# Mutating a minibinder against a PadR domain protein

The target was the transcription regulator PadR N-terminal domain-containing protein.

Target sequence: MKIENTKAQMRKGVLEYCILSILRDEDAYVAEILDTLKDAKLLVVEGTIYPLLTRLKNAGLLSYRWEESTSGPPRKYYGLTETGKLFLKELSSTWDDLHNAVTKVTTKKTKQDE

Starting binder: SELKKRFEEIKKKYDGMSAEELAKALEELIDLIKDPEIRERYYEAIDAIYKESDNLTPEERERDIKGSFWMLMEQLEKALEKEENQ

Structure prediction before any mutation:
Amino acid sequence: MKIENTKAQMRKGVLEYCILSILRDEDAYVAEILDTLKDAKLLVVEGTIYPLLTRLKNAGLLSYRWEESTSGPPRKYYGLTETGKLFLKELSSTWDDLHNAVTKVTTKKTKQDE
Amino acid sequence: SELKKRFEEIKKKYDGMSAEELAKALEELIDLIKDPEIRERYYEAIDAIYKESDNLTPEERERDIKGSFWMLMEQLEKALEKEENQ
């Protein structure tokens, strides 16, 4: 088993959750989503976002609209569908439970746990 | 720089280019990326853009794909400029 494959699998589900979370409060350009993920060290190569966006859009969790530009082509703005908002709410709860469970299993016991 | 001139030429021609022509121009620029794994990720991005599901007319779909390629071009420009400055 290659470590690079394992790392990629660990990040993949988290990246989709992060994309949905970025879009929770307001629509965003692809560039804004990319910058957020890169600043958090979650995305190394910009091109890897497009398969994620396509999958989320095809699943009905995202939609997009074209926004006017003063010059050049309009820009694609992504946002959550109503289905996406409901999915994110469930996923946020699941993530909290998973994070807590993994933390309990993977960290040293403290005296508080006794 | 010569790279900036190539991007500006594509930007000037954009309205007259088909989605297929724009994809080919982007693939030529992707080939300038030194890391082959990064090149593959950008090729996968082009494929993902074509595979996006929609209920659009052929004309609307062409425009949609071209717009997505424009956004990919902007990210490619940043990636190549960063590589050039290293």

Every structure and every effect on binding described here was computed rather than measured.

## A45K

For A45K, binding was expected to fall sharply. A45, on the binder's third helix, sat against target G47 and Y50, and with lysine there the binder could not be placed reliably. Glycine lets a neighbouring helix come very close, so the likely problem was a long, charged side chain in a space suited to a methyl group. The starting design remained the incumbent.

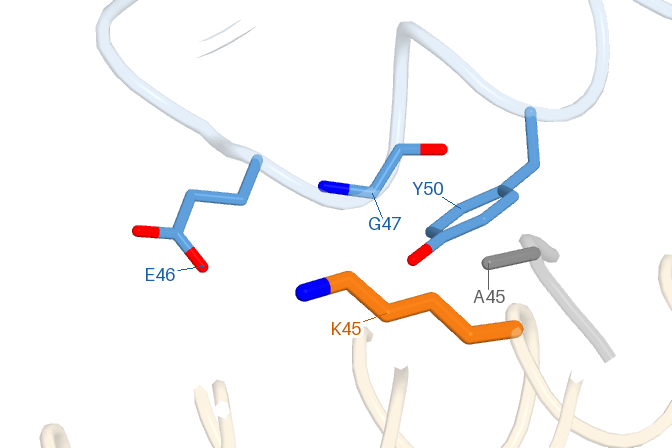
A45K beside target E46, G47 and Y50, with the old side chain gray, the new one orange and target residues blue. In every panel, a dashed line is a polar contact in that particular model; some don't hold up in repeat predictions, and the text doesn't count them.

## A48F

The A48F variant was predicted to bind far less tightly than the incumbent and was dropped. One turn along from A45, binder A48 rested on target Y50 and P51 and made a backbone hydrogen bond to T54. Phenylalanine left no trustworthy model of the complex to inspect, but a plausible reading is that its ring could not fit where the helices met.

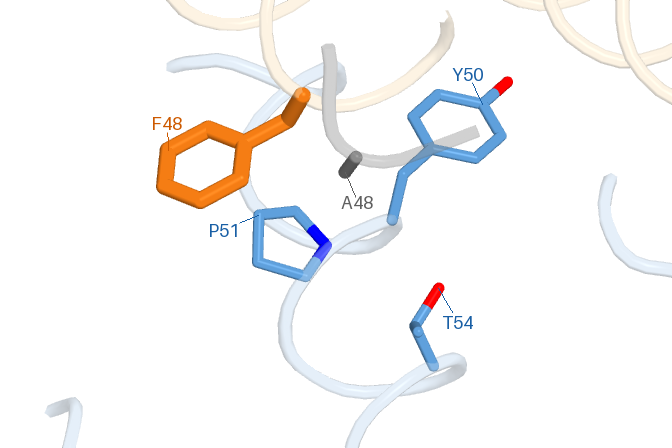
A48F with target Y50, P51 and T54.

## D64Y

After D64Y, the modelled interface was less stable, so the aspartate stayed. From the binder's fourth helix, D64 had packed against and hydrogen-bonded to target Y64 and W66, while forming a salt bridge with K76. The new tyrosine kept the packing but traded those polar links for a hydrogen bond to target Y50.

The binder also shifted: its K11 and Y14 gained contacts along the target's G72 to P74 loop, while its R41 and Y42 came away from the V45 region. Either the lost polar links or the displacement could have been responsible.

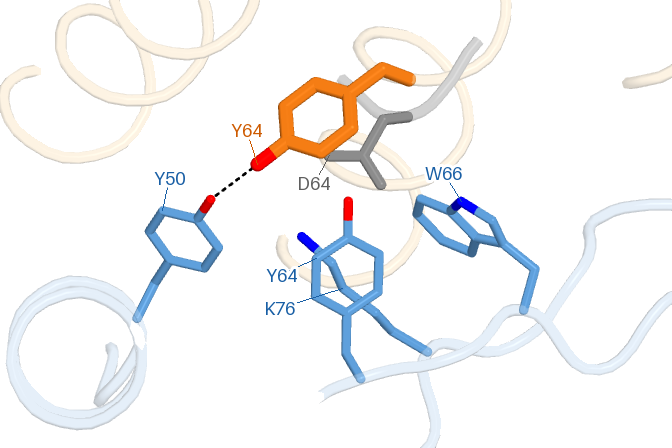
Binder mutation D64Y among target Y50, Y64, W66 and K76.

## A45L

A45L amounted to a predicted downgrade to binding, and alanine was retained. As with lysine, the close fit against target G47 and Y50 gave way to a complex with no dependable arrangement. Leucine is uncharged and hydrophobic, which suggests that bulk alone was a problem here, with lysine's charge perhaps adding to the penalty.

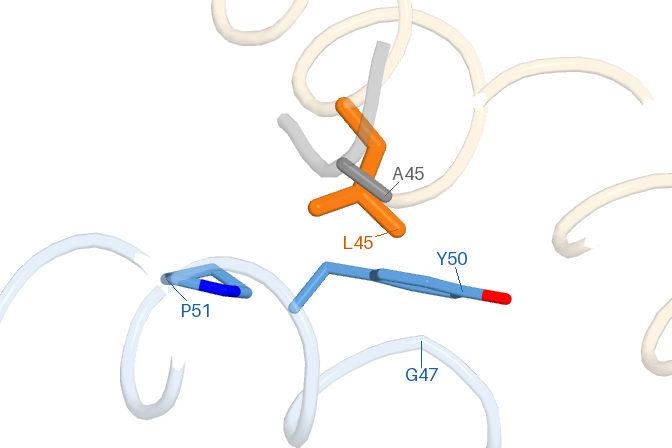
A45L with target G47, Y50 and P51.

## E52L

Checked in silico, E52L looked like a wash and was not kept. E52, in the loop after the binder's third helix, lay against target K57 and Y64 and formed a salt bridge with K76. Leucine preserved the packing and reached target T54, but gave up that bridge; the one between binder E74 and target R75 also disappeared. Extra packing may have offset the losses, or the bridges may have been worth little.

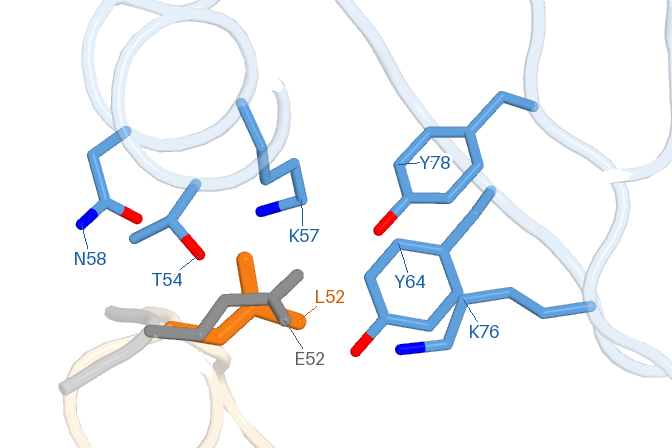
E52L amid target T54, K57, N58, Y64, K76 and Y78.

## Q75F

The computed call for Q75F was that binding went up. On the binder's fourth helix, Q75 had touched target L34 and E46. Phenylalanine held those contacts and extended to V30, A31 and Y50, although binder E74 lost its salt bridge to target R75. This largely nonpolar patch probably suited a hydrophobic side chain better than an amide, which is costly to remove from water. Q75F became the incumbent.

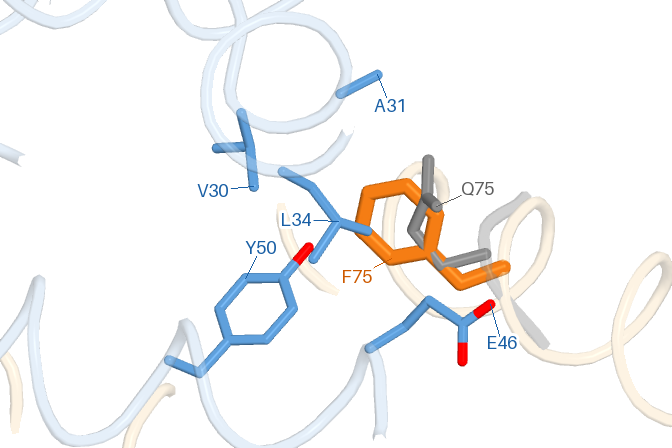
Q75F with target V30, A31, L34, E46 and Y50.

## R41S

With R41S, binding was expected to rise substantially. The arginine, on the binder's third helix, had leaned on target V45 and T48, whereas serine sat against G47. Binder M71 picked up target Y29, while binder Y42 left target V45 and D64 lost its salt bridge to target K76.

The contacts alone hardly explain so large a gain. Perhaps a small residue let the helix settle more comfortably near target G47, much as alanine seemed to at binder position 45. R41S/Q75F was carried forward.

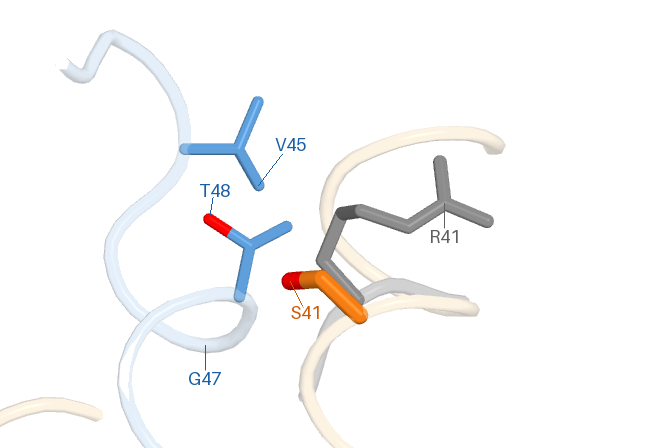
R41S beside target V45, G47 and T48.

## S68E

The S68E variant was predicted to bind much less tightly than the incumbent, so serine stayed. S68, on the binder's fourth helix, had hydrogen-bonded to target K76; glutamate lay against that lysine and formed a salt bridge. Around it, however, binder E52 lost a hydrogen bond to target Y78, D64 its packing with target Y64, and M71 its contact with target Y29. The longer, charged side chain apparently disturbed its neighbours more than the ion pair could repay.

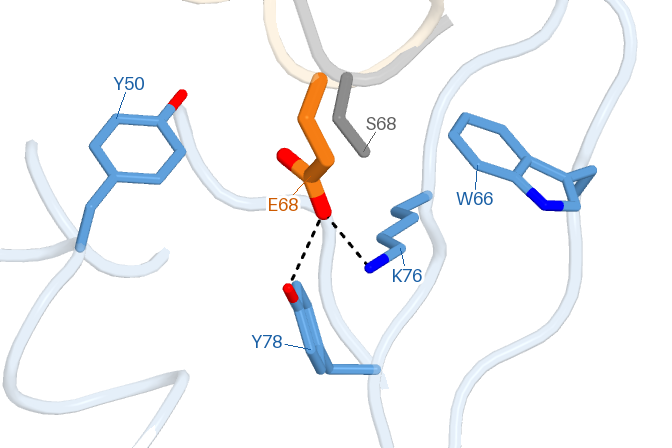
S68E among target Y50, W66, K76 and Y78.

## D64P

The modelled interface after D64P was far less stable, and the variant was set aside. Proline still touched target W66 but lost the packing against target Y64 and the hydrogen bonds to both. Binder M71 also parted from target Y29 and V30, and new contacts from binder Y42, E52 and D54 did not compensate.

Both replacements of D64 removed its hydrogen bonds to these aromatic residues, which suggests that those bonds mattered. Proline, lacking a backbone NH, may also have strained the helix.

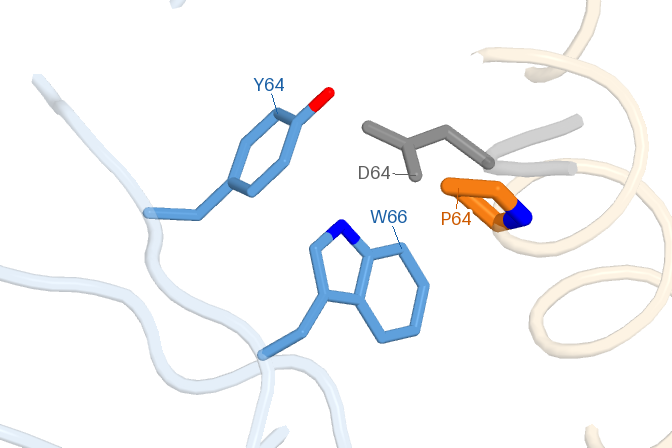
Binder mutation D64P with target Y64 and W66.

## Y14V

Y14V was best thought of as neutral for predicted binding, and the incumbent stood. Y14 reached from the binder's first helix to target P73, while the shorter valine made no lasting contact with the target. Aromatic rings often stack well on proline, but this pairing seemed dispensable.

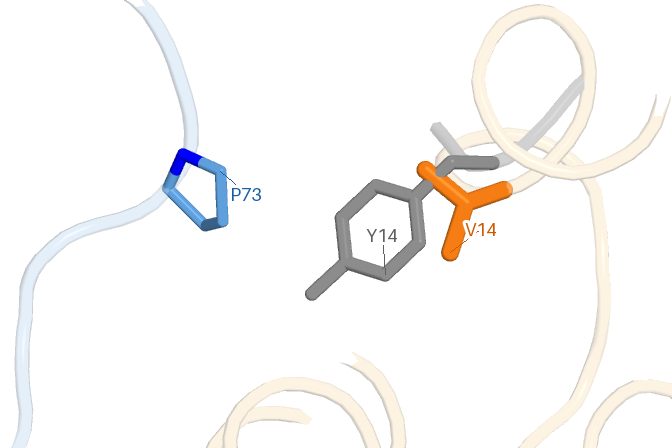
Y14V and target P73.

## W70Y

In silico, W70Y made no real difference and was not adopted. Tyrosine rested on target P73 from the binder's fourth helix just as tryptophan had, so a smaller ring appeared sufficient. The salt bridge between binder E74 and target R75 returned without evident benefit.

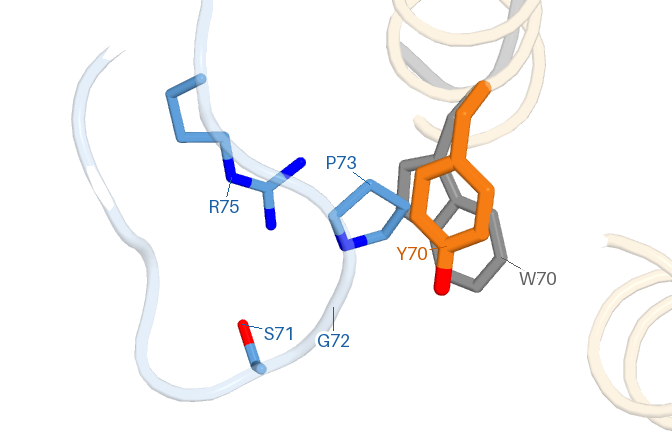
W70Y alongside target S71, G72, P73 and R75.

## F75V

For F75V, the call was that predicted binding stayed flat. In the incumbent, F75 covered target V30, A31, L34 and Y50; valine reached only L34 and E46. Elsewhere, binder K11 engaged target S71 and P73, A45 lost touch with target G47, and binder K82 approached the like-charged target K38.

That valine held level suggests that nonpolar character mattered more here than the ring's full reach, though the other shifts blur the comparison. Phenylalanine was retained.

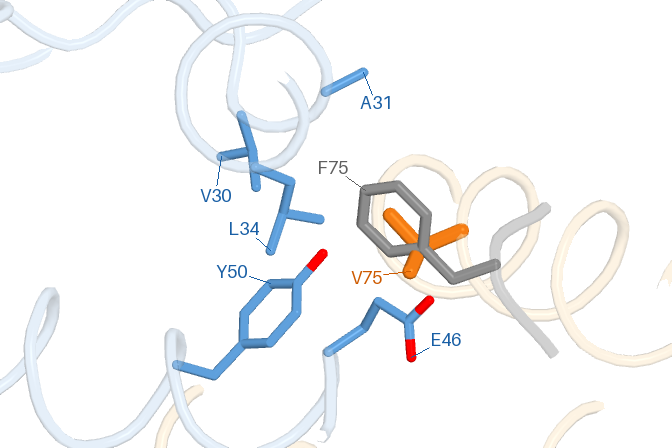
F75V with target V30, A31, L34, E46 and Y50.

## K51E

With K51E, binding was expected to hold. At the end of the binder's third helix, lysine and glutamate each made a backbone hydrogen bond to target N58. Such a bond need not depend on the binder's side chain, which probably explains why reversing the charge had so little effect. The incumbent was unchanged.

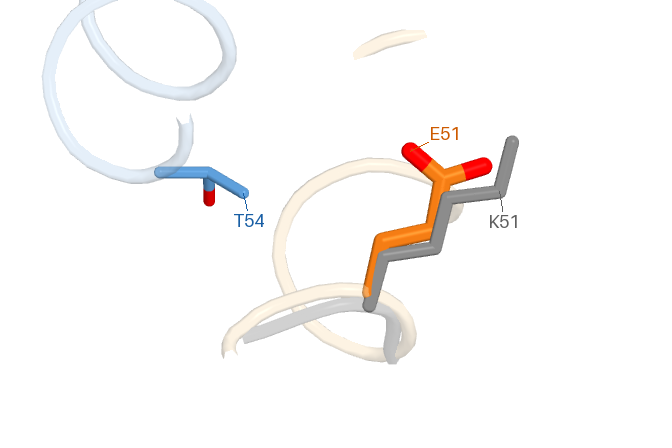
K51E shown with target T54.

## S53N

The S53N variant was predicted to bind about as tightly as the incumbent and was not taken forward. This binder loop position kept its backbone hydrogen bonds to target K57 and N58, while serine's additional hydrogen bond to N58 gave way to packing by asparagine. The exchange appeared roughly even.

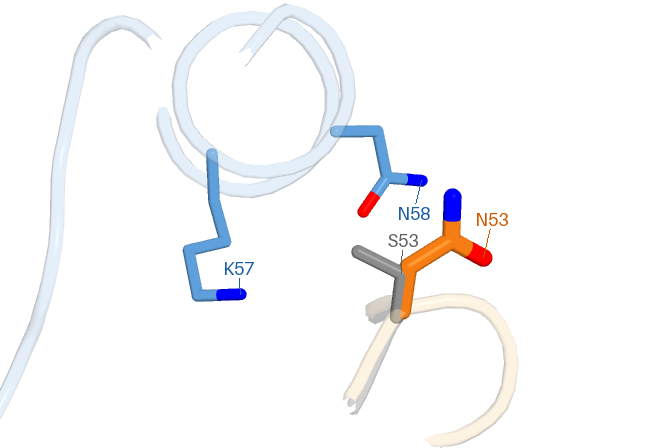
S53N beside target K57 and N58.

## W70M

After W70M, the modelled interface was about as stable as before, and tryptophan stayed. Methionine took over the contact with target P73. Together with W70Y, this suggested that the proline could accept various sizeable, largely nonpolar partners, aromatic or otherwise.

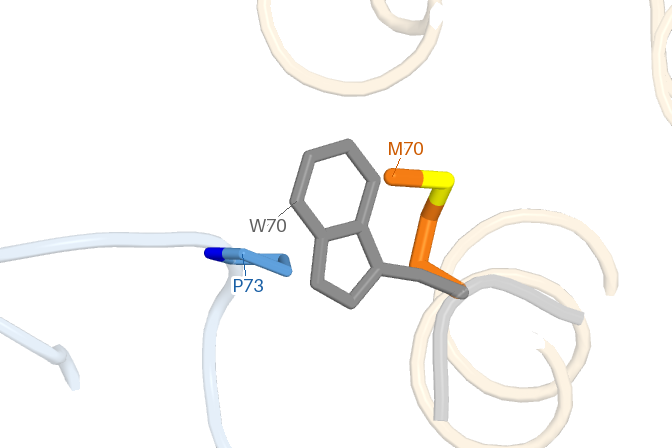
W70M and target P73.

## M71T

M71T came out as a predicted upgrade to binding. On the binder's fourth helix, M71 had pressed against target Y29, V30 and K76, whereas threonine only grazed Y29, V30 and Y50. The thinner contact does not itself explain the gain, though a shorter side chain may have relieved crowding. M71T joined R41S and Q75F in the incumbent.

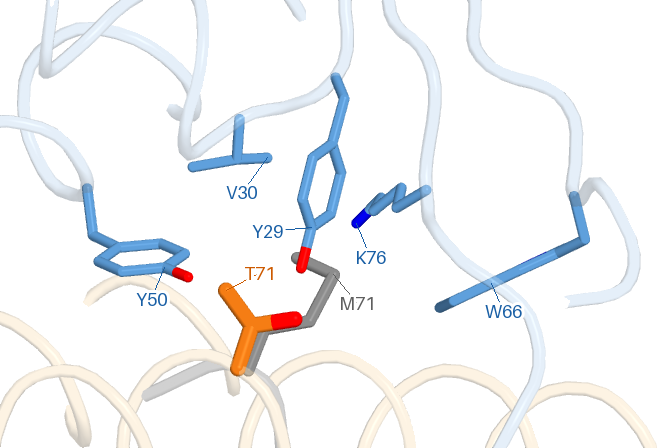
M71T among target Y29, V30, Y50, W66 and K76.

## R41S/M71T/Q75F

The best design overall was R41S/M71T/Q75F, which had a confidently modelled interface and was predicted to bind far better than the start.

Final binder: SELKKRFEEIKKKYDGMSAEELAKALEELIDLIKDPEIRESYYEAIDAIYKESDNLTPEERERDIKGSFWTLMEFLEKALEKEENQ

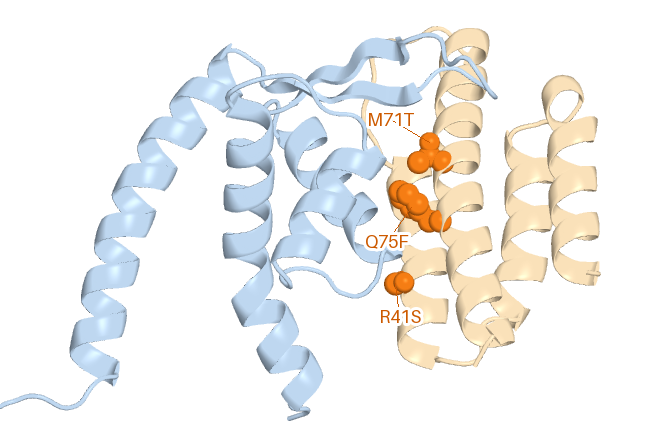
The whole final complex, with the target pale blue, the binder pale orange and side chains that differ from the start as orange spheres.

## What this target wants from a binder

The predictions favored small side chains where the binder's third helix crossed target G47, Y50 and P51: serine at 41 and alanine at 45 and 48. Shrinking R41 gave the largest computed gain, while every enlargement at 45 or 48 was penalized.

On the binder's fourth helix, they favored short polar residues at 64 and 68, with aspartate hydrogen-bonding to target Y64 and W66 and serine to target K76. Threonine was preferred to methionine at binder position 71. Position 75, facing the patch around target L34, suited a hydrophobic residue, with phenylalanine and valine performing similarly.

Binder positions 14 and 70, by target P73, and 51 to 53, near target K57 and N58, tolerated the mutations tried without improving. What the predictions argued against was bulk on the third helix's contact face, tyrosine or proline at 64, and glutamate at 68, even though it offered a salt bridge.